User: The target is a DUF4263 domain-containing protein from Flavobacteriales, a family whose name simply marks a domain of unknown function. The binder is a minibinder of 78 residues.
Target sequence: MNRKKEIEKRHLTKFVSNEKLKLLVYGIEDSETPDFIVNLGEKIVSIEHTRLINPDLKKVEQHKDKIIKNAQKRFENKYSEELYVLLTFNNIILESGKSAEEKYTDEVFKLIEEIYLFNKEYKFRINSRRQKSKVSKLINYFSIDNTWNFANWQHFGAYRVEKMNMGWFGEVISNKEKNIKRYPKGFDENWLLLVSDFGTKASTHCYDRIDFSNIKTEFDKIYLYSYMADEIEIII
Starting binder sequence: MDYEAIKSILKKHFKDYSEDDIYEIIEIAEQLLKNLPKDELTESQKKKLAEILQELAEMFGLEVPKSVTLAVVRLMLE

Backbone model:
């Protein structure tokens, strides 16, 4: 079983065990089409699995992570000291491309280097509350600390995401409905399991308070499952 | 990790916070702790993390006392 399938099975197993559903599961069969076949005794159902991921937010987070890692690599190539670094970018649109990435990396590196060189003879923790003149259009918050026994450089970007609209939600359902045509056999019911995974910044509760009452679909049931919170919302 | 215990502590201290605000604080803390050697953190490091969590929450408009952020950090590391 590959890593993706292992994650999907972990989601499914926790989902079917949820007390709100009160399901008796007699068996779970892994498949590619559908993703899972679940024997509930009185009926055998298909379950299509998908993660709710905002792809634009994921790209932004990956770009910021790369900038931080590049700055860390540059620092560790030049100096032997281990730093704990947290950094938050301002909510601006970052330019893409190698030239822009190098420019942002250089700005982050120079900030960290300047603070390090000024303070390196002592144990220190310096943050943007003490160094307000060092915050910029790019950098909103930083914390730099040389008192840890290990290096850790990370971007922090827990921003609220835009709410999912009904058009985007409808596209997700419609794309998964196409898979039903490809099932090798019929099932008693066809279910869609939409999973939110808090451990990924691009997977959020952005669908809260959306009115699902007018959704028409070929799925017999659609569930929204907040995996970390173990909370189920029944859509259909 | 006991999300319900953390959620309960946050709800007790912040009657005016929405459910979304509580989840935001939890997500901030989870990101902060993601790659740390959780079994090897000293009490001094936990207090530093609580201060950092408070600073991060404040940047996103959430005022959380340091005693509460320290409790959150301790529960997440248990």
What does the binding site look like?

Model: Its centre is a patch of the target's strands, with Phe156, Leu86 and Tyr84 offering greasy surface and Gln154 and Asn152 offering polar groups. To one side is a loop with Trp148, Asn149 and Phe150. To another are three arginines, Arg125, Arg129 and Arg130, near Tyr141. Target helices add Arg3, Arg10 and Met228 at the edge.

The starting binder lays helices 2 and 3 over this site. Its Ile28, Leu32, Leu56 and Phe60 cover the greasy centre, Leu49 meets Trp148, and Glu51, Glu55 and Glu58 face the arginines. All the structures and all the binding outcomes discussed here come from computation; none has been measured in a laboratory.

User: Take the starting binder as the working design. What does Gln45Asn do, in helix 3?

Model: This mutant is predicted to bind better, so it becomes the working design. Gln45 packs against the target's Trp148, and Asn45 does the same with a shorter side chain that is still polar. Elsewhere, Glu27 gains contact with Phe198 and the backbone of Leu32 gains a hydrogen bond to Gln154, while Glu55 loses its salt bridge with Arg125. The smaller amide may simply fit better beside the bulky tryptophan, since the contact itself hardly changes.

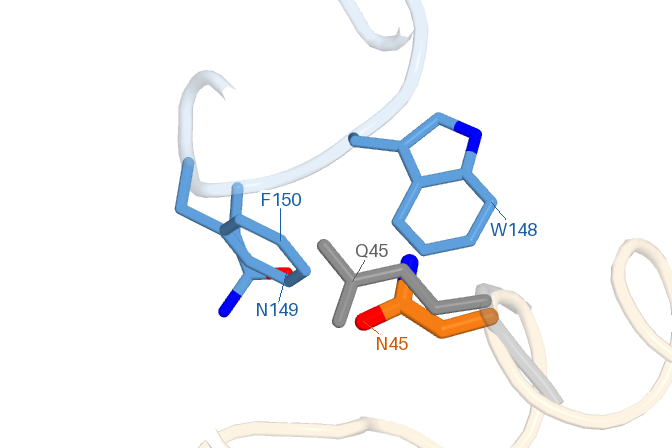
Gln45Asn beside the target's Trp148, Asn149 and Phe150, with the old side chain in gray, the new one in orange and the target's residues in blue. Each close-up shows one of several predicted models, with close polar atoms joined by dashes; the text goes by what most predictions agree on, which may be fewer bonds.

User: Next, two mutations in helix 2 together: Asp20His and Glu24His.

Model: Predicted affinity is higher, and both histidines are carried forward. Asp20 makes a salt bridge with the target's Lys14; His20 gives that up and packs on Phe198. Glu24 touches Met228, whereas His24 has no steady contact. The binder also shifts on the target, bringing Tyr3 onto Met228 and Tyr23 onto Ala229, at the cost of contacts from Leu36 and Leu41 to the loop. An aromatic ring at position 20 plausibly suits Phe198, but the pair can't be separated here.

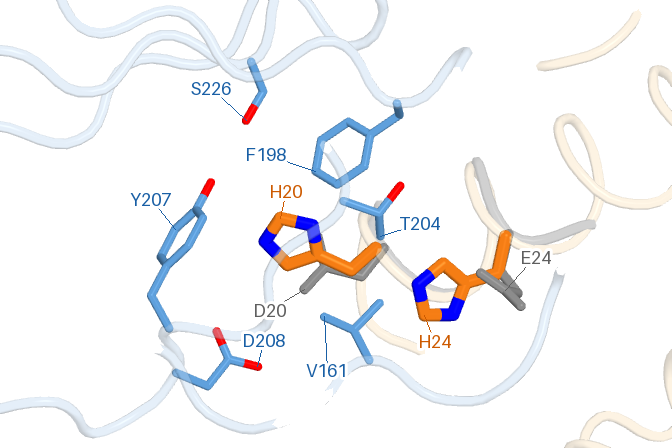
Asp20His and Glu24His near the target's Phe198, Val161 and Tyr207.

User: What about Lys7Arg, in helix 1?

Model: It is predicted to be harmless, with no real change in binding, and the working design stays as it is. Lys7 has no steady contact with the target, and Arg7 only grazes Met228. The pose shifts again, and Tyr3, Tyr23 and Phe60 each lose a contact. Swapping one positive side chain for another at the rim probably matters little.

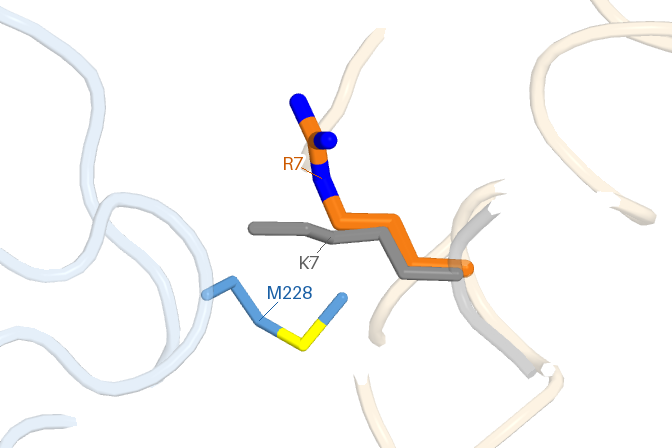
Lys7Arg near the target's Met228.

User: Now Gln31Lys with Lys34Glu, both in helix 2.

Model: The double mutant is predicted to be helpful and is the new working design. At position 31, the backbone hydrogen bond to Gln154 and the packing on Phe156 both remain. The side chain's hydrogen bond moves from the backbone of Gly157, with glutamine, to the backbone of His155, with lysine. Lys34 has no steady contact, while Glu34 lightly touches the target's Arg3. Replacing a positive charge with a negative one near an arginine is a reasonable source of some of the gain, though neither mutation is tested alone.

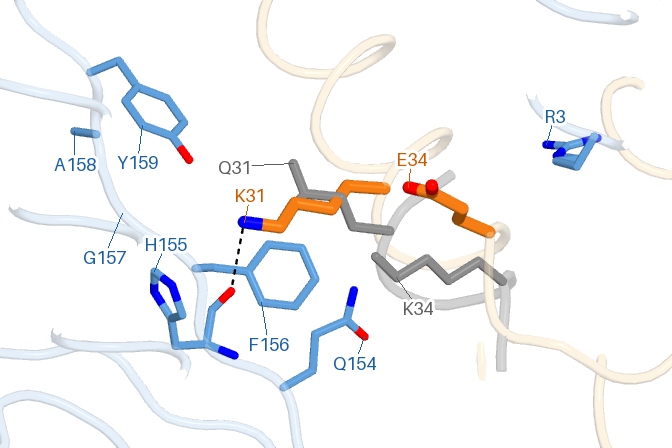
Gln31Lys and Lys34Glu near the target's Arg3, Gln154, His155 and Phe156.

User: Try three at once: Lys7Arg in helix 1, plus Glu55Asn and Met59Val in helix 3.

Model: This mutant is predicted to bind better, and all three mutations are kept. Arg7 makes no steady contact. Glu55 holds a salt bridge with Arg125 and hydrogen bonds to Asn127 and Tyr141; Asn55 instead hydrogen-bonds to Arg129 and packs on Tyr141. Val59 keeps the contact with Tyr141 and adds Thr88. Away from the mutations, Leu36 and Glu40 reach Trp148, and Glu40's side chain hydrogen-bonds to the backbone of Asn149, while Ile52 lets go of Leu86. Losing a charge pair would not by itself suggest a gain, and the contacts don't show which mutation brings it.

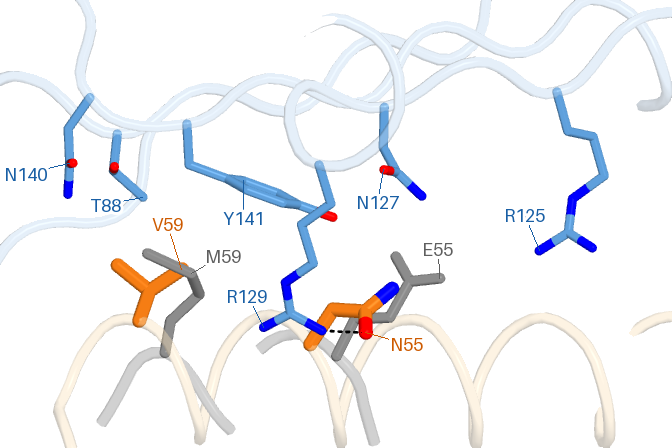
Glu55Asn and Met59Val near the target's Arg125, Arg129, Asn127 and Tyr141.

User: Suppose position 20 goes back, His20Asp, together with Ile25Val in the same helix.

Model: Predicted affinity is about the same, so the working design does not change. His20 now packs on Thr200; Asp20 trades that for a salt bridge with the target's Arg160. Residue 25 has no steady contact as either isoleucine or valine. A new charge pair may make up for the lost packing. It also means that the earlier gain from the two histidines can't be put down to His20 with any confidence.

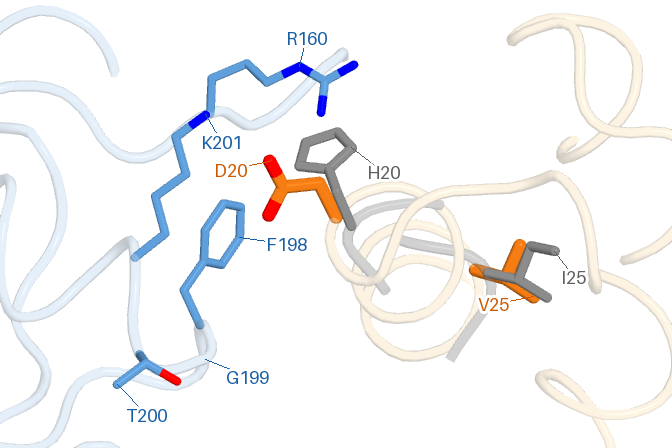
His20Asp and Ile25Val near the target's Arg160, Phe198 and Thr200.

User: And Leu49Phe with Asn55Glu, both in helix 3?

Model: This pair is predicted to be harmful, and it is set aside. Phe49 still packs on Trp148, as Leu49 does. Glu55 regains salt bridges, to Arg125 and Arg130, and hydrogen bonds to Asn127 and Tyr141. Yet Leu36 and Glu40 both lose Trp148, and Glu40 loses its bond to the backbone of Asn149. The larger ring at 49 might crowd the tryptophan loop, but the glutamate could equally be involved. Extra charge pairing with the arginines, at least, doesn't rescue the mutant.

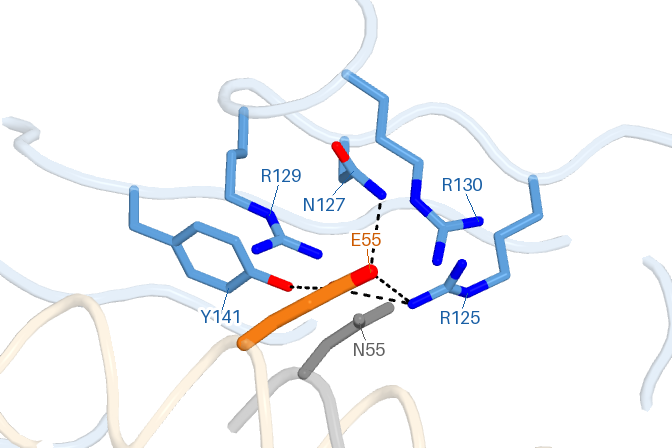
Asn55Glu near the target's Arg125, Arg129, Arg130 and Tyr141.

User: What if Glu27, in helix 2, is cut back: Glu27Ala?

Model: It is predicted to be harmless, leaving binding about level, and the working design stands. Glu27 hydrogen-bonds to Tyr159 and packs on it; Ala27 has no steady contact. Tyr3, Leu32 and Glu40 each lose a contact as well. Since this mutation stands alone, the inference is fairly direct: the polar contact with Tyr159 adds little to predicted binding.

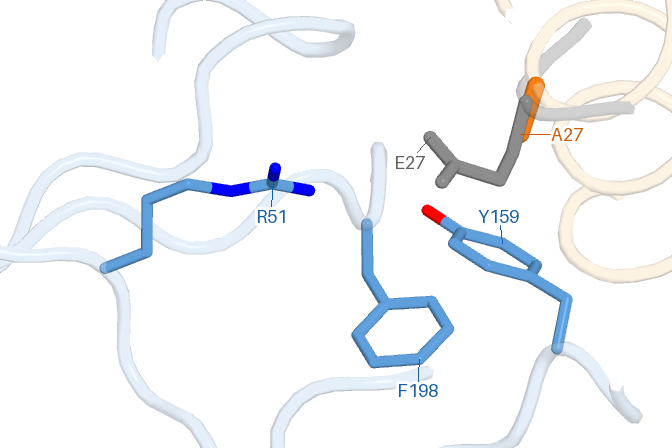
Glu27Ala near the target's Tyr159, Phe198 and Arg51.

User: Next, His20Gln in helix 2 with Asn45Met in helix 3.

Model: Predicted affinity is much lower, and neither mutation is kept. Gln20 swaps the packing on Thr200 for faint touches on Tyr159, Val161, Gly199 and Ala202. Met45 still packs on Trp148, as Asn45 does. Further off, Tyr3 loses Arg10 and Tyr227, and Glu30 loses its salt bridge with Arg10. Glutamine offers neither histidine's ring nor aspartate's charge, which may count against it, but the size of the drop belongs to the pair.

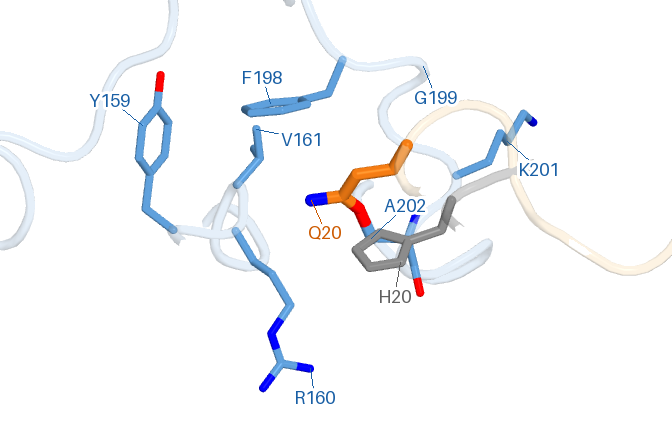
His20Gln near the target's Tyr159, Val161, Phe198 and Ala202.

User: Three conservative changes in helix 2: Ile26Leu, Leu32Met and Glu34Asp.

Model: The mutant is predicted to bind worse, so the working design is unchanged. Ile26 packs on Met228, but Leu26 only skims it. Leu32 packs on Leu86 and Phe156, while Met32 touches Tyr84, Gln154 and Phe156 only lightly. Glu34 packs on Arg3, and Asp34 has no steady contact. Ile52 picks up Tyr84 and Leu86, which doesn't make up the difference. Aspartate's shorter side chain may not reach Arg3, though all three positions loosen together.

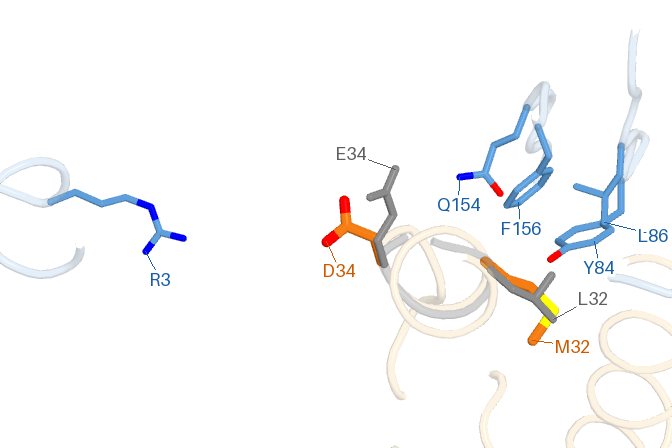
Leu32Met and Glu34Asp near the target's Arg3, Leu86, Gln154 and Phe156.

User: Now Leu36Thr, in the loop after helix 2, with Glu58Ala in helix 3.

Model: This pair is predicted to be helpful, and it becomes the working design. Leu36 packs on Trp148 and Phe150; Thr36 keeps only Phe150. Glu58 has a salt bridge with Arg129, which Ala58 gives up while still packing on that residue. Asn35 gains Gln154 and Ile52 gains Tyr84, but Glu40 loses Trp148 and its bond to the backbone of Asn149, and Asn55 loses Tyr141. On balance the contacts don't explain the gain, and the two mutations can't be told apart.

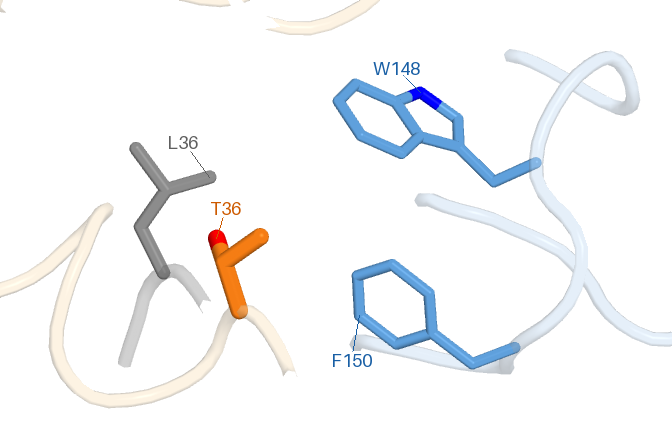
Leu36Thr near the target's Trp148 and Phe150.

User: How about Lys31Arg in helix 2 and Ile52Met in helix 3?

Model: Binding is predicted to be essentially unchanged, and the working design stays put. Arg31 keeps everything Lys31 has: the backbone hydrogen bond to Gln154, the side chain's bond to the backbone of His155, and the packing on Phe156. Met52 spreads from Tyr84 to Leu86 and Trp148 as well, while His20 loses Thr200. Arginine shares lysine's positive charge, which fits the lack of change.

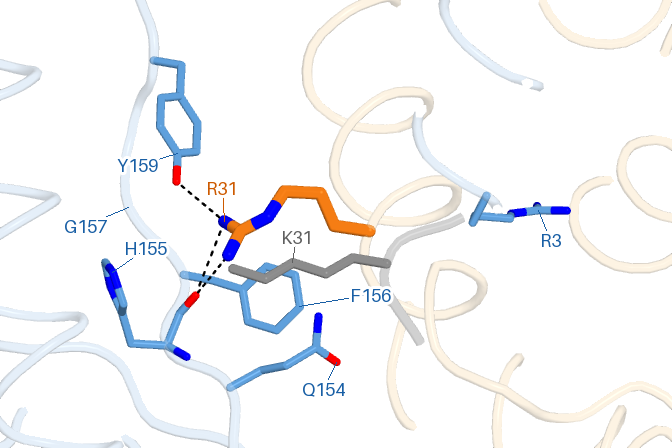
Lys31Arg near the target's Gln154, His155, Phe156 and Tyr159.

User: Then Leu32Val in helix 2, with Glu51Tyr and Phe60Val in helix 3.

Model: The triple mutant is predicted to bind far worse and is dropped. In the working design, Leu32 packs on Leu86 and Phe156, Glu51 forms salt bridges with Arg125 and Arg130, and Phe60 covers Phe156, Gly157 and Ala158. For the mutant, the model can't settle on how the binder sits, so there are no new contacts to compare. Two greasy side chains shrink and a negative charge facing arginines disappears; any of these could contribute.

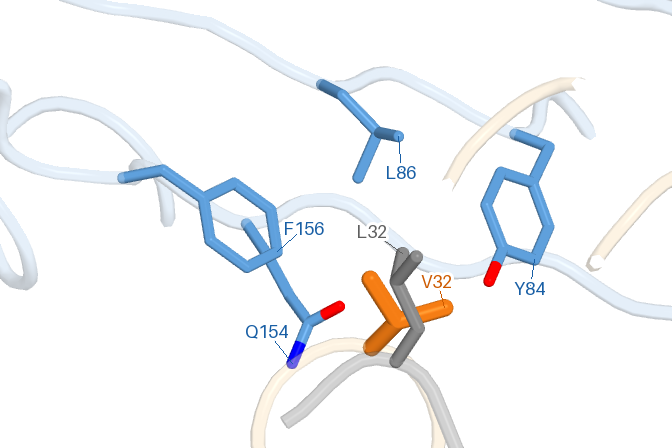
Leu32Val near the target's Tyr84, Leu86, Gln154 and Phe156.

User: Ile28Met and Asn35Ile in helix 2, with Leu56Met in helix 3?

Model: Predicted affinity is far lower, and the working design is kept. Ile28 packs on Phe156, but Met28 merely brushes it. Asn35 hydrogen-bonds to Asn152 and packs on Gln154; Ile35 keeps only the packing, as its side chain can't hydrogen-bond. Met56 still packs on Tyr141 and Phe156, as Leu56 does. The backbone bond from residue 31 to Gln154 also goes, along with Leu32's contact with Leu86. A nonpolar residue facing polar Asn152 is one likely cost among three changes.

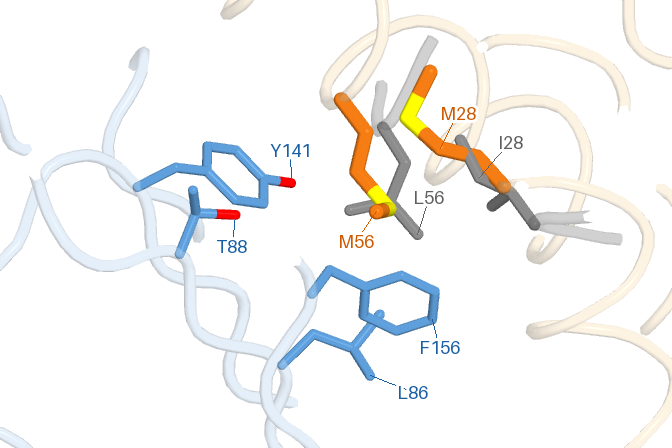
Ile28Met and Leu56Met near the target's Leu86, Thr88, Tyr141 and Phe156.

User: What happens with Glu30Val in helix 2 and Glu40Leu in the loop before helix 3?

Model: The pair is predicted to be harmful, so both glutamates stay. Glu30 just grazes the target's Arg10, and Val30 has no steady contact. Glu40 packs on Asn149 and Phe150, while Leu40 keeps only Phe150. Tyr23 gains Phe198 and Ile52 gains Leu86, but His20 loses Thr200 and Asn35 loses its hydrogen bond to Asn152. Removing a negative charge near Arg10 may hurt, though the contacts leave the shares open.

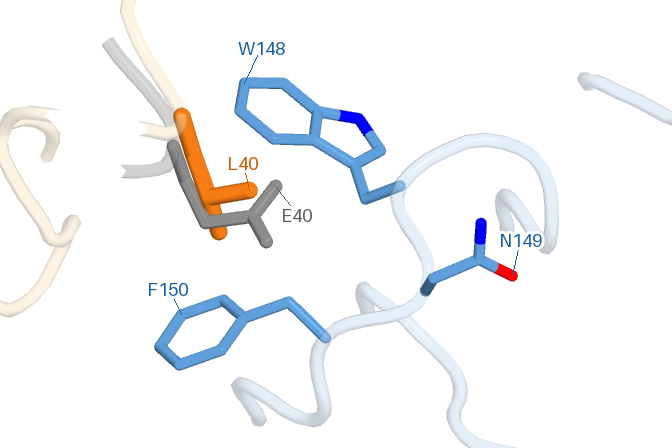
Glu40Leu near the target's Trp148, Asn149 and Phe150.

User: And three in helix 3: Leu49Ile, Leu56Trp and Val59Ser?

Model: This mutant is predicted to bind far worse, and the working design remains. Ile49 still packs on Trp148. Leu56 packs on Tyr141 and Phe156, but Trp56 holds only Phe156. Val59 packs on Tyr141, and Ser59 just grazes Arg129. The whole pose shifts, costing His20's, Phe60's and residue 31's contacts with Thr200, Gly157 and Gln154. A much bulkier side chain at 56 may push the helix away, while small, polar serine gives up greasy contact.

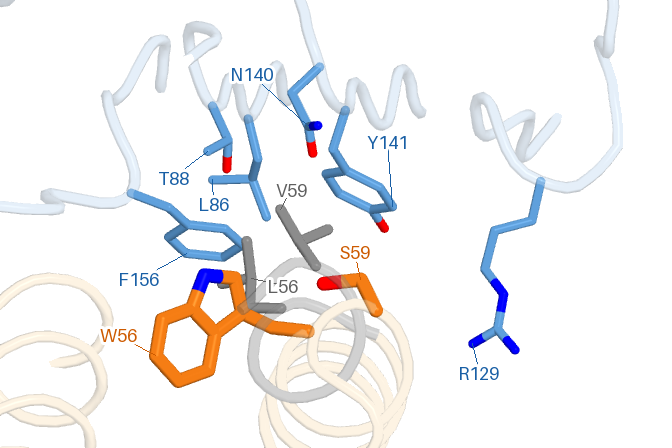
Leu56Trp and Val59Ser near the target's Phe156, Tyr141, Arg129 and Thr88.

User: So which design comes out best overall?

Model: The best is the working design as it stands since Leu36Thr and Glu58Ala. It is predicted to bind far better than the starting binder, and the model is confident of its computed interface.
Final binder sequence: MDYEAIRSILKKHFKDYSEHDIYHIIEIAEKLLENTPKDELTESNKKKLAEILQNLAAVFGLEVPKSVTLAVVRLMLE

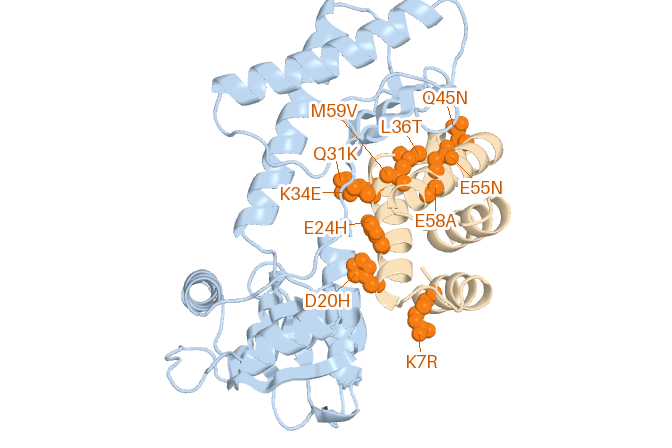
The whole final complex, with the target in pale blue, the binder in pale orange and the side chains that differ from the start as orange spheres.

User: What does this target want from a binder?

Model: The predictions favor a greasy core over Phe156 and Leu86, made by Ile28, Leu32, Leu56 and Phe60. Every mutant that changes one of these is predicted to bind worse, though always with other mutations alongside. Next to it, Leu49 suits Trp148, and Val59 suits Tyr141 in the best design.

Around the core, they favor polar side chains matched to their neighbors. Asn45 beside Trp148 is the clearest case, since it is tested alone against glutamine. Position 31 does well with a long positive side chain, lysine or arginine. Asn35 answers Asn152, Glu34 sits by Arg3, and Glu51 pairs with Arg125 and Arg130, but the evidence for these three comes from combined mutations.

More charge pairing isn't always better: asparagine at 55 and alanine at 58 both belong to the best design, despite the salt bridges they give up. Thr36 also belongs there, although it touches less than leucine. Positions 7 and 27 are tolerant, and position 20 accepts histidine or aspartate.

What to avoid, with the doubt that combined mutations bring, is trimming or reshaping the greasy core, placing a nonpolar side chain at 35, or removing the negative charges at 30, 40 and 51.